# Tuning a minibinder against a DinB-like domain

The chemical problem at this site is to cover a surface of mixed character. The target, a bacterial DinB-like domain-containing protein, presents aromatic and aliphatic side chains on its helices, interspersed with glycines, histidines and charged groups and bordered by loops. A binder has to bury the greasy parts while leaving the polar ones with partners or with water.

All structures and binding changes here come from computation, with nothing measured at the bench.

Target sequence: MESLFRAWKTSRMAYLKFFENYSLEQLNRIPDGFSNNLIWNIGHIIATQHKLIYIGSEVEGHIPEKIFNSYQSGTKPSAAVSQQEADLLKRLLLEQIEPTIRDFNNKKFVTYQQRTTGTGFHLTSITDAFEWNNFHEGLHLGYMMSIRKFIATKIPR

Starting binder: SRLRRAFRSFVRYFLRVIRDVDGDDDDDDDDDINIDGFGDLGRLVDAFGDMVRTFQFFARRSGNPTFIRAANQLARKYRRVERAYN

The binder has 86 residues and three helices, with a long acidic loop after the first. Each mutant is built on the current lead, initially this starting design, and compared with it.

## D32→P

Next to the current lead, the D32→P mutant is predicted to bind worse. In the long loop, binder D32 hydrogen bonds to target S35 through both side chain and backbone, and to target Y143 through its backbone. Proline keeps only the backbone pairing with S35. Having neither an amide hydrogen nor a polar side chain, it is probably a poor fit for this polar edge.

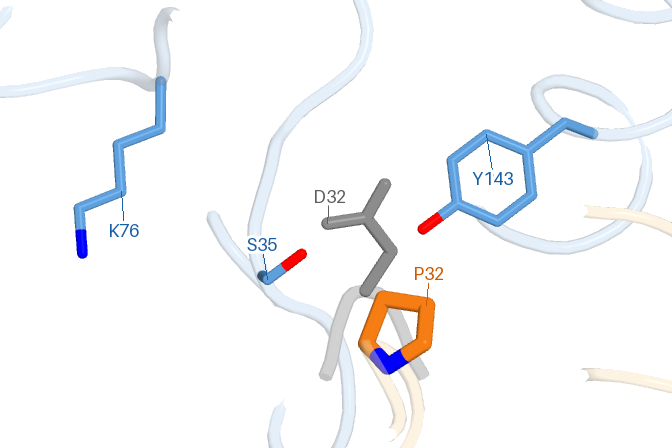
Binder D32→P near target S35, K76 and Y143, with the old side chain gray, the new one orange and target residues blue. Dashes in these pictures mark polar contacts in a single prediction; only those that persist from model to model count as bonds in the text.

## A59→I

The expected effect of A59→I on affinity is detrimental. In helix 2, alanine only grazes target F135, whereas isoleucine rests against it. However, binder T54 loses target L141 and G142, and binder R43 loses target K149. I suspect the added bulk shifts the helix out of its seat.

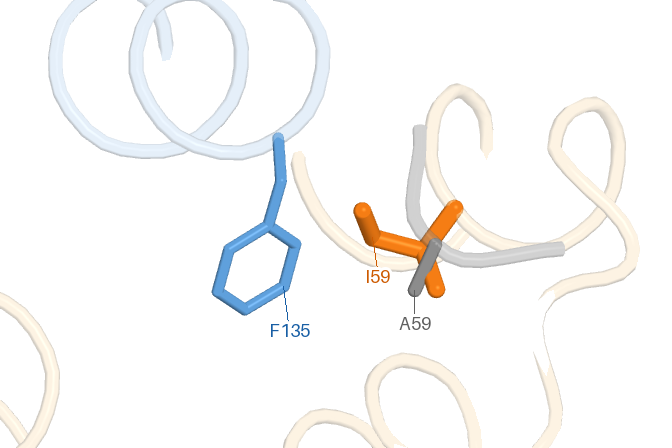
Binder A59→I beside target F135.

## F67→W

The modeled complex suggests that F67→W loosens binding considerably. From helix 3, phenylalanine meets target F121, E131, W132 and F135. Tryptophan retains the aromatic neighbors but loses E131, and binder R16 comes away from target T119. The larger indole may simply not fit a space that suits a phenyl ring.

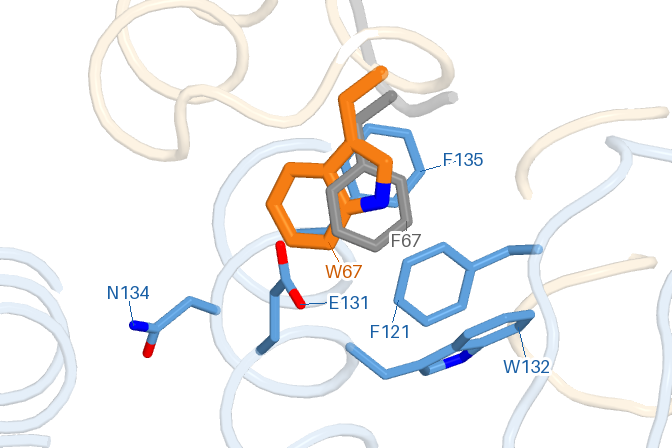
Binder F67→W among target F121, E131, W132, N134 and F135.

## F38→Y

The F38→Y mutant is predicted to bind about as well as the current lead, and is not kept. This loop phenylalanine lies against target G33, F34 and F150. Tyrosine keeps F150 and trades the others for target D32, hydrogen bonding to its backbone. Meanwhile, the binder's own D32 loses its backbone bonds to target S35, so gains and losses plausibly cancel.

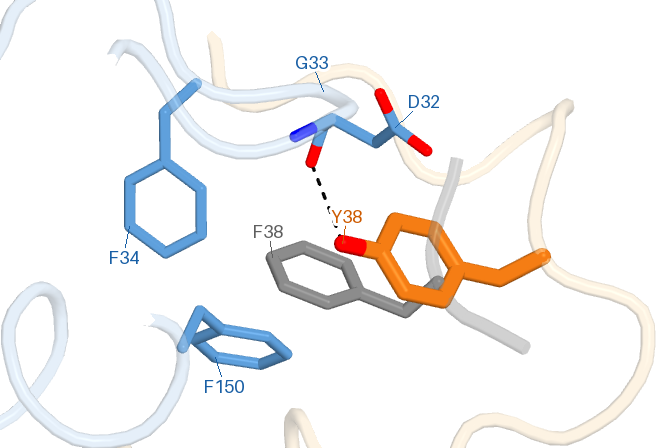
Binder F38→Y with target D32, G33, F34 and F150.

## N64→S

For N64→S, the computed effect on affinity is unfavorable. The asparagine, in the loop before helix 3, hydrogen bonds to target E131, while serine makes no lasting contact with the target. Serine can donate a hydrogen bond too, but is probably too short to reach the carboxylate.

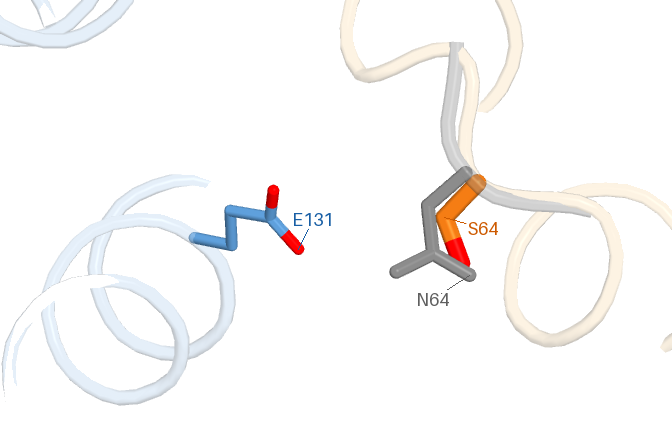
Binder N64→S near target E131.

## R43→A

Modeling indicates that R43→A weakens binding. This helix 2 arginine lies along target K149 and F150, and alanine reaches only F150. Since the lost partner is also positively charged, arginine's contribution likely comes from the surface its long side chain covers.

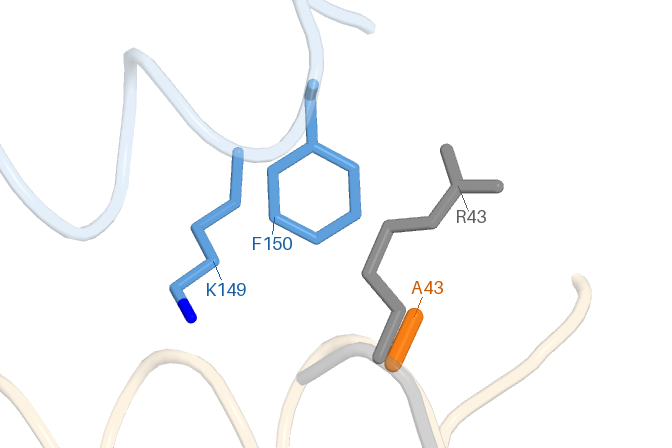
Binder R43→A beside target K149 and F150.

## R16→I

Compared with the current lead, R16→I is expected to bind less well. From helix 1, arginine leans on target T119, but isoleucine has no persistent partner. Binder V21 also loses target F121, and binder T54 loses target L141. A short, branched hydrocarbon seems unable to replace a flexible chain that extends to the target's loop.

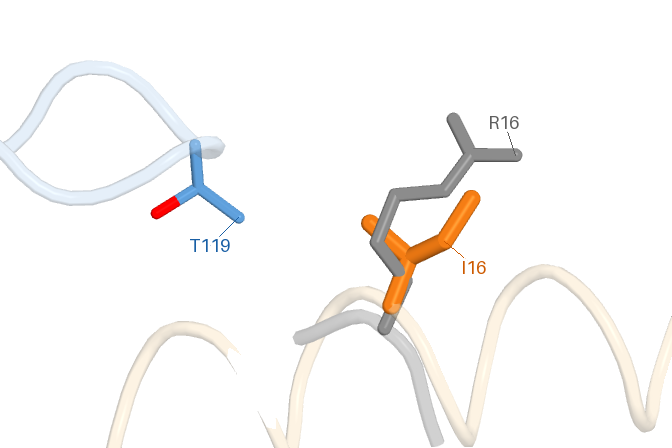
Binder R16→I near target T119.

## F48→Y

The predicted effect of F48→Y on affinity is strongly detrimental. In helix 2, phenylalanine just brushes target S146. Tyrosine hydrogen bonds to the backbone of target G33 and contacts target F34 and Y143. Elsewhere, though, binder I18 loses target L139, R16 loses target T119, and binder D32 loses its backbone pairing with target S35. Accommodating the hydroxyl appears to disturb more than its new bond repays.

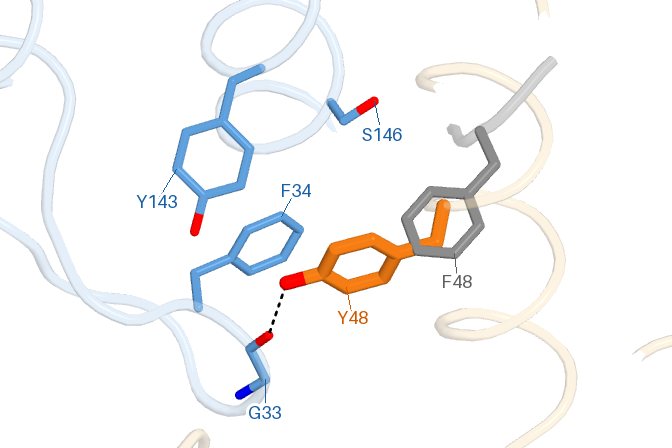
Binder F48→Y among target G33, F34, Y143 and S146.

## T66→I

The modeled complex suggests that T66→I tightens binding, and this mutant becomes the current lead. Both residues contact target F121 from helix 3. Isoleucine preserves threonine's β-branching while replacing its hydroxyl with hydrocarbon, which should suit an aromatic neighbor. Binder D20 also gains a hydrogen bond to target T117, but that bond appeared with N64→S too, so I favor the nonpolar match as the explanation.

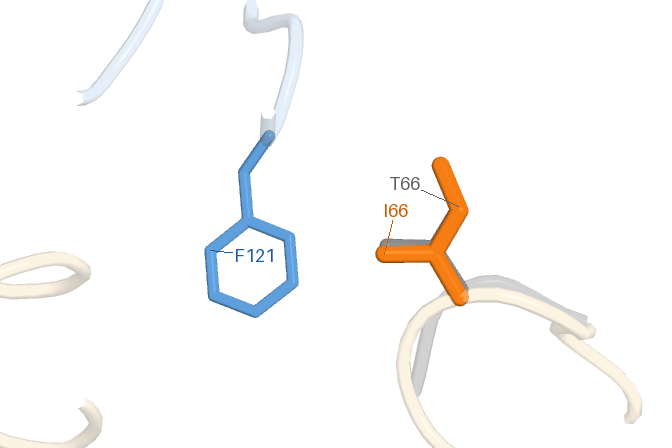
Binder T66→I against target F121.

## M51→I

Next to the new lead, which carries I66, the M51→I mutant is predicted to bind worse. Methionine extends from helix 2 onto target G142 and Y143. Isoleucine touches target S146 instead, and binder T54 loses target L141. Glycine leaves a shallow spot on the target helix, which flexible methionine probably fills more readily than a branched residue.

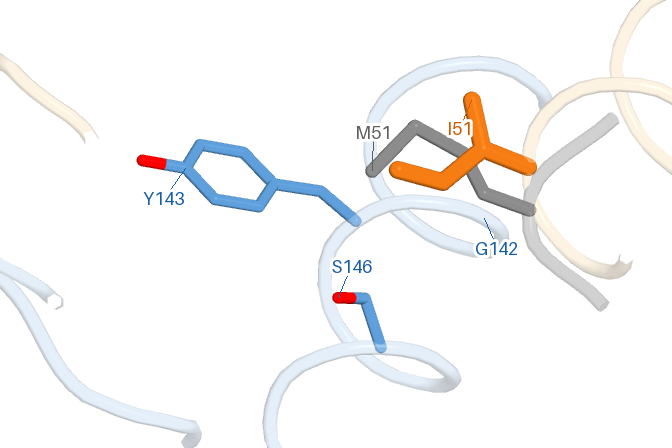
Binder M51→I near target G142, Y143 and S146.

## V21→F

V21→F is expected to carry a large cost in affinity. This helix 1 valine nestles among target F121, W132, F135, H136 and L139, with a backbone hydrogen bond to target R115. Phenylalanine loses both F121 and that bond. The pocket is rich in aromatics, but apparently has too little room for another ring.

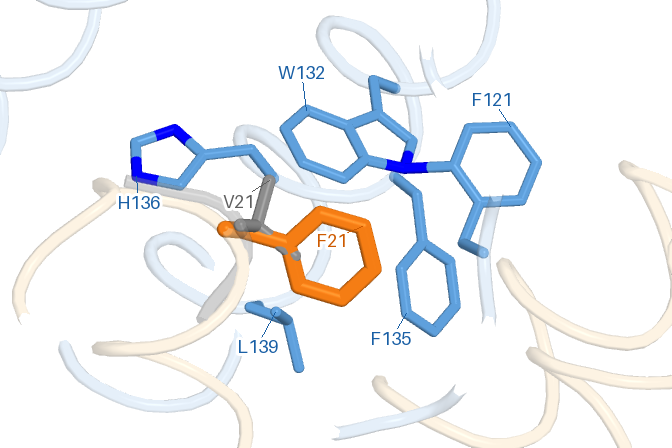
Binder V21→F among target F121, W132, F135, H136 and L139.

## F55→V

In the model, F55→V strengthens binding, so it joins I66 in the current lead. Phenylalanine in helix 2 contacts target F135 and L139, and valine keeps only L139. Binder A59 now meets F135, however, and binder F14 reaches L139. My reading is that removing the ring lets the surrounding residues settle closer to the target.

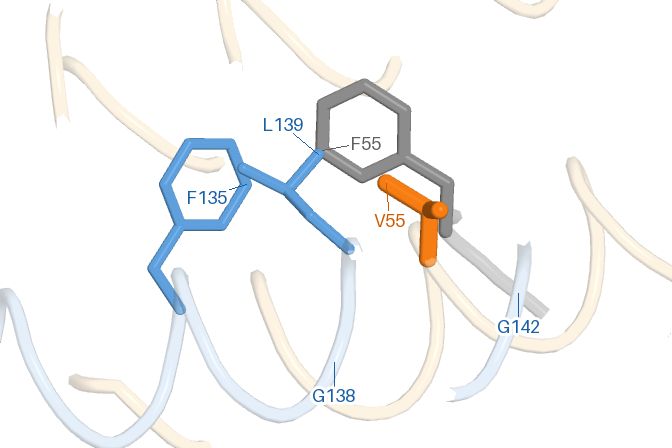
Binder F55→V facing target F135, G138, L139 and G142.

## D50→P

The D50→P mutant is predicted to bind about as well as the current lead, and is not carried forward. Aspartate forms a salt bridge with target K149, whereas proline only skims that lysine and target M145. Binder A47 and F48 gain contacts as R43 and L44 lose some. Losing a salt bridge and putting proline into helix 2 would ordinarily be costly, and the contacts do not clearly explain the tolerance.

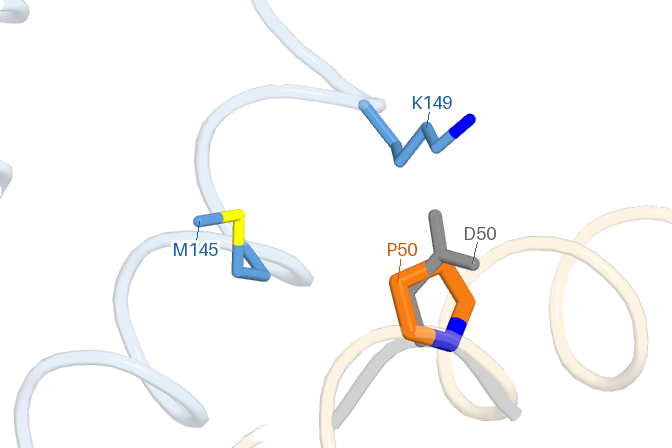
Binder D50→P near target M145 and K149.

## D30→S

No real effect on affinity is expected from D30→S, and the lead keeps its aspartate. That loop residue makes only glancing contact with target K76. The serine mutant gains a backbone hydrogen bond to target N36, while binder V21 loses its bond to target R115. The charge at this position seems to matter little.

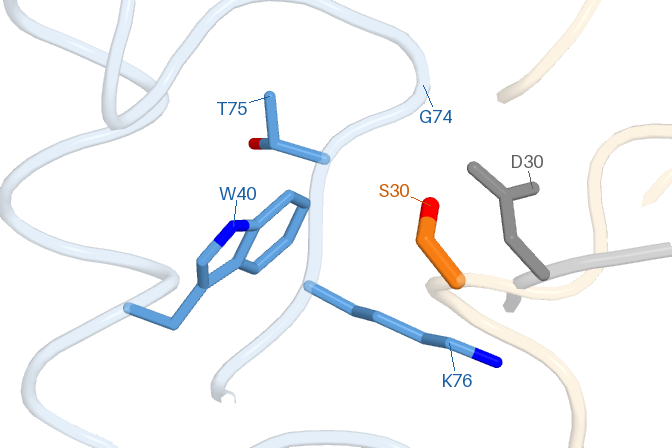
Binder D30→S near target W40, G74, T75 and K76.

## V55→L

The modeled complex suggests that V55→L loosens binding. Valine touches target L139, and leucine adds target F135, restoring the contacts that phenylalanine made here. Both larger residues reach F135 and both fare worse than valine, which points to crowding between helix 2 and the target.

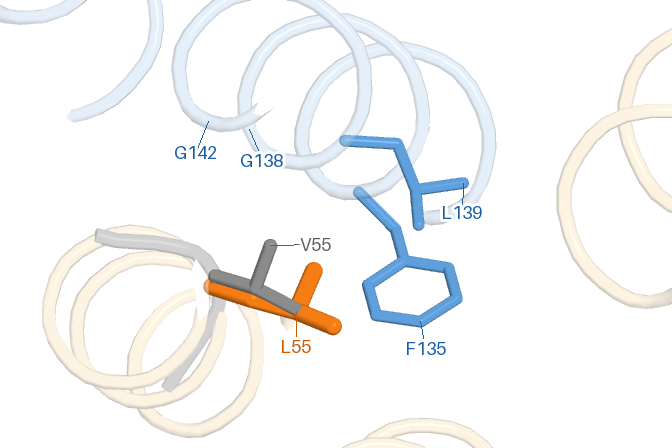
Binder V55→L facing target F135, G138, L139 and G142.

## F57→L

Against the current lead, F57→L is predicted to bind about equally well, and is not adopted. This helix 2 phenylalanine is at the fringe of target T10, and leucine makes no sustained target contact. Small gains and losses occur elsewhere, but the ring itself appears to contribute little to the interface.

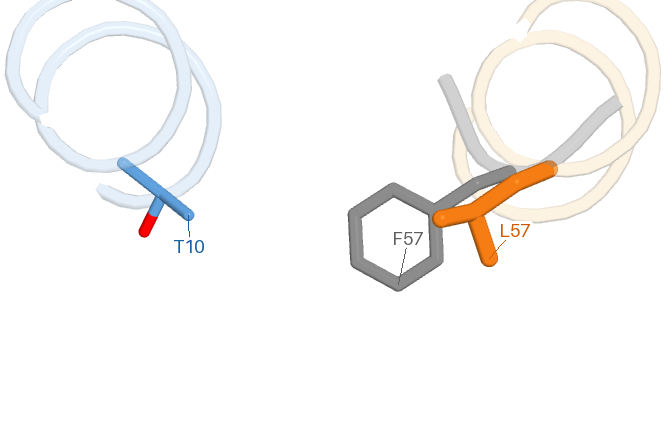
Binder F57→L near target T10.

## The resulting design

The best design carries T66→I and F55→V. It is predicted to bind far better than the starting binder, with a confidently modeled interface.

Final binder: SRLRRAFRSFVRYFLRVIRDVDGDDDDDDDDDINIDGFGDLGRLVDAFGDMVRTVQFFARRSGNPIFIRAANQLARKYRRVERAYN

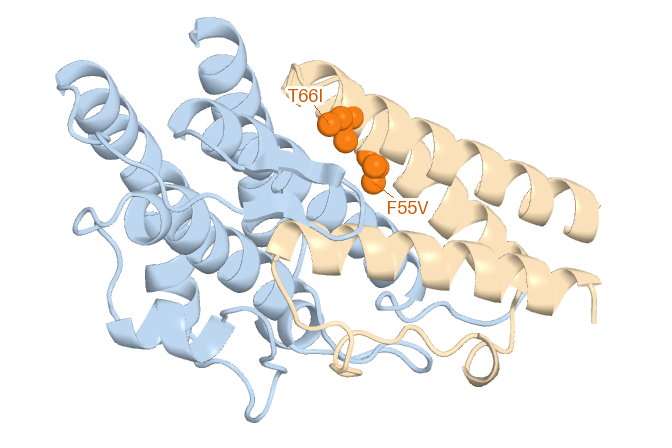
The final complex, with the target pale blue, the binder pale orange and side chains that differ from the start as orange spheres.

## What this target wants from a binder

The predictions favor closely sized hydrophobic residues over the target patch formed by F121, W132, F135 and L139. On the binder, that means compact valines at 21 and 55, alanine at 59, phenylalanine at 67 and nonpolar isoleucine at 66, supported by F14, V17 and I18. Further along the target helix, flexible binder M51 suits target G142.

Around the rim, the predictions favor reach and hydrogen bonding. Binder R16 extends to target T119, R43 to target K149 and F150, and N64 to target E131, while binder D32 bonds to target S35. Binder D20 and D22 add hydrogen bonds to target T119 and to H44 and H136, respectively, though neither was mutated. Binder positions 30, 38, 50 and 57 tolerate the substitution tried at each.

The models argue against added bulk at binder positions 21, 55, 59 and 67, a tyrosine at 48, isoleucine at 51, proline at 32, and shorter side chains at 16, 43 and 64. A mutation that gains contacts locally can still lower predicted affinity, so each one is best judged by how the whole interface settles around it.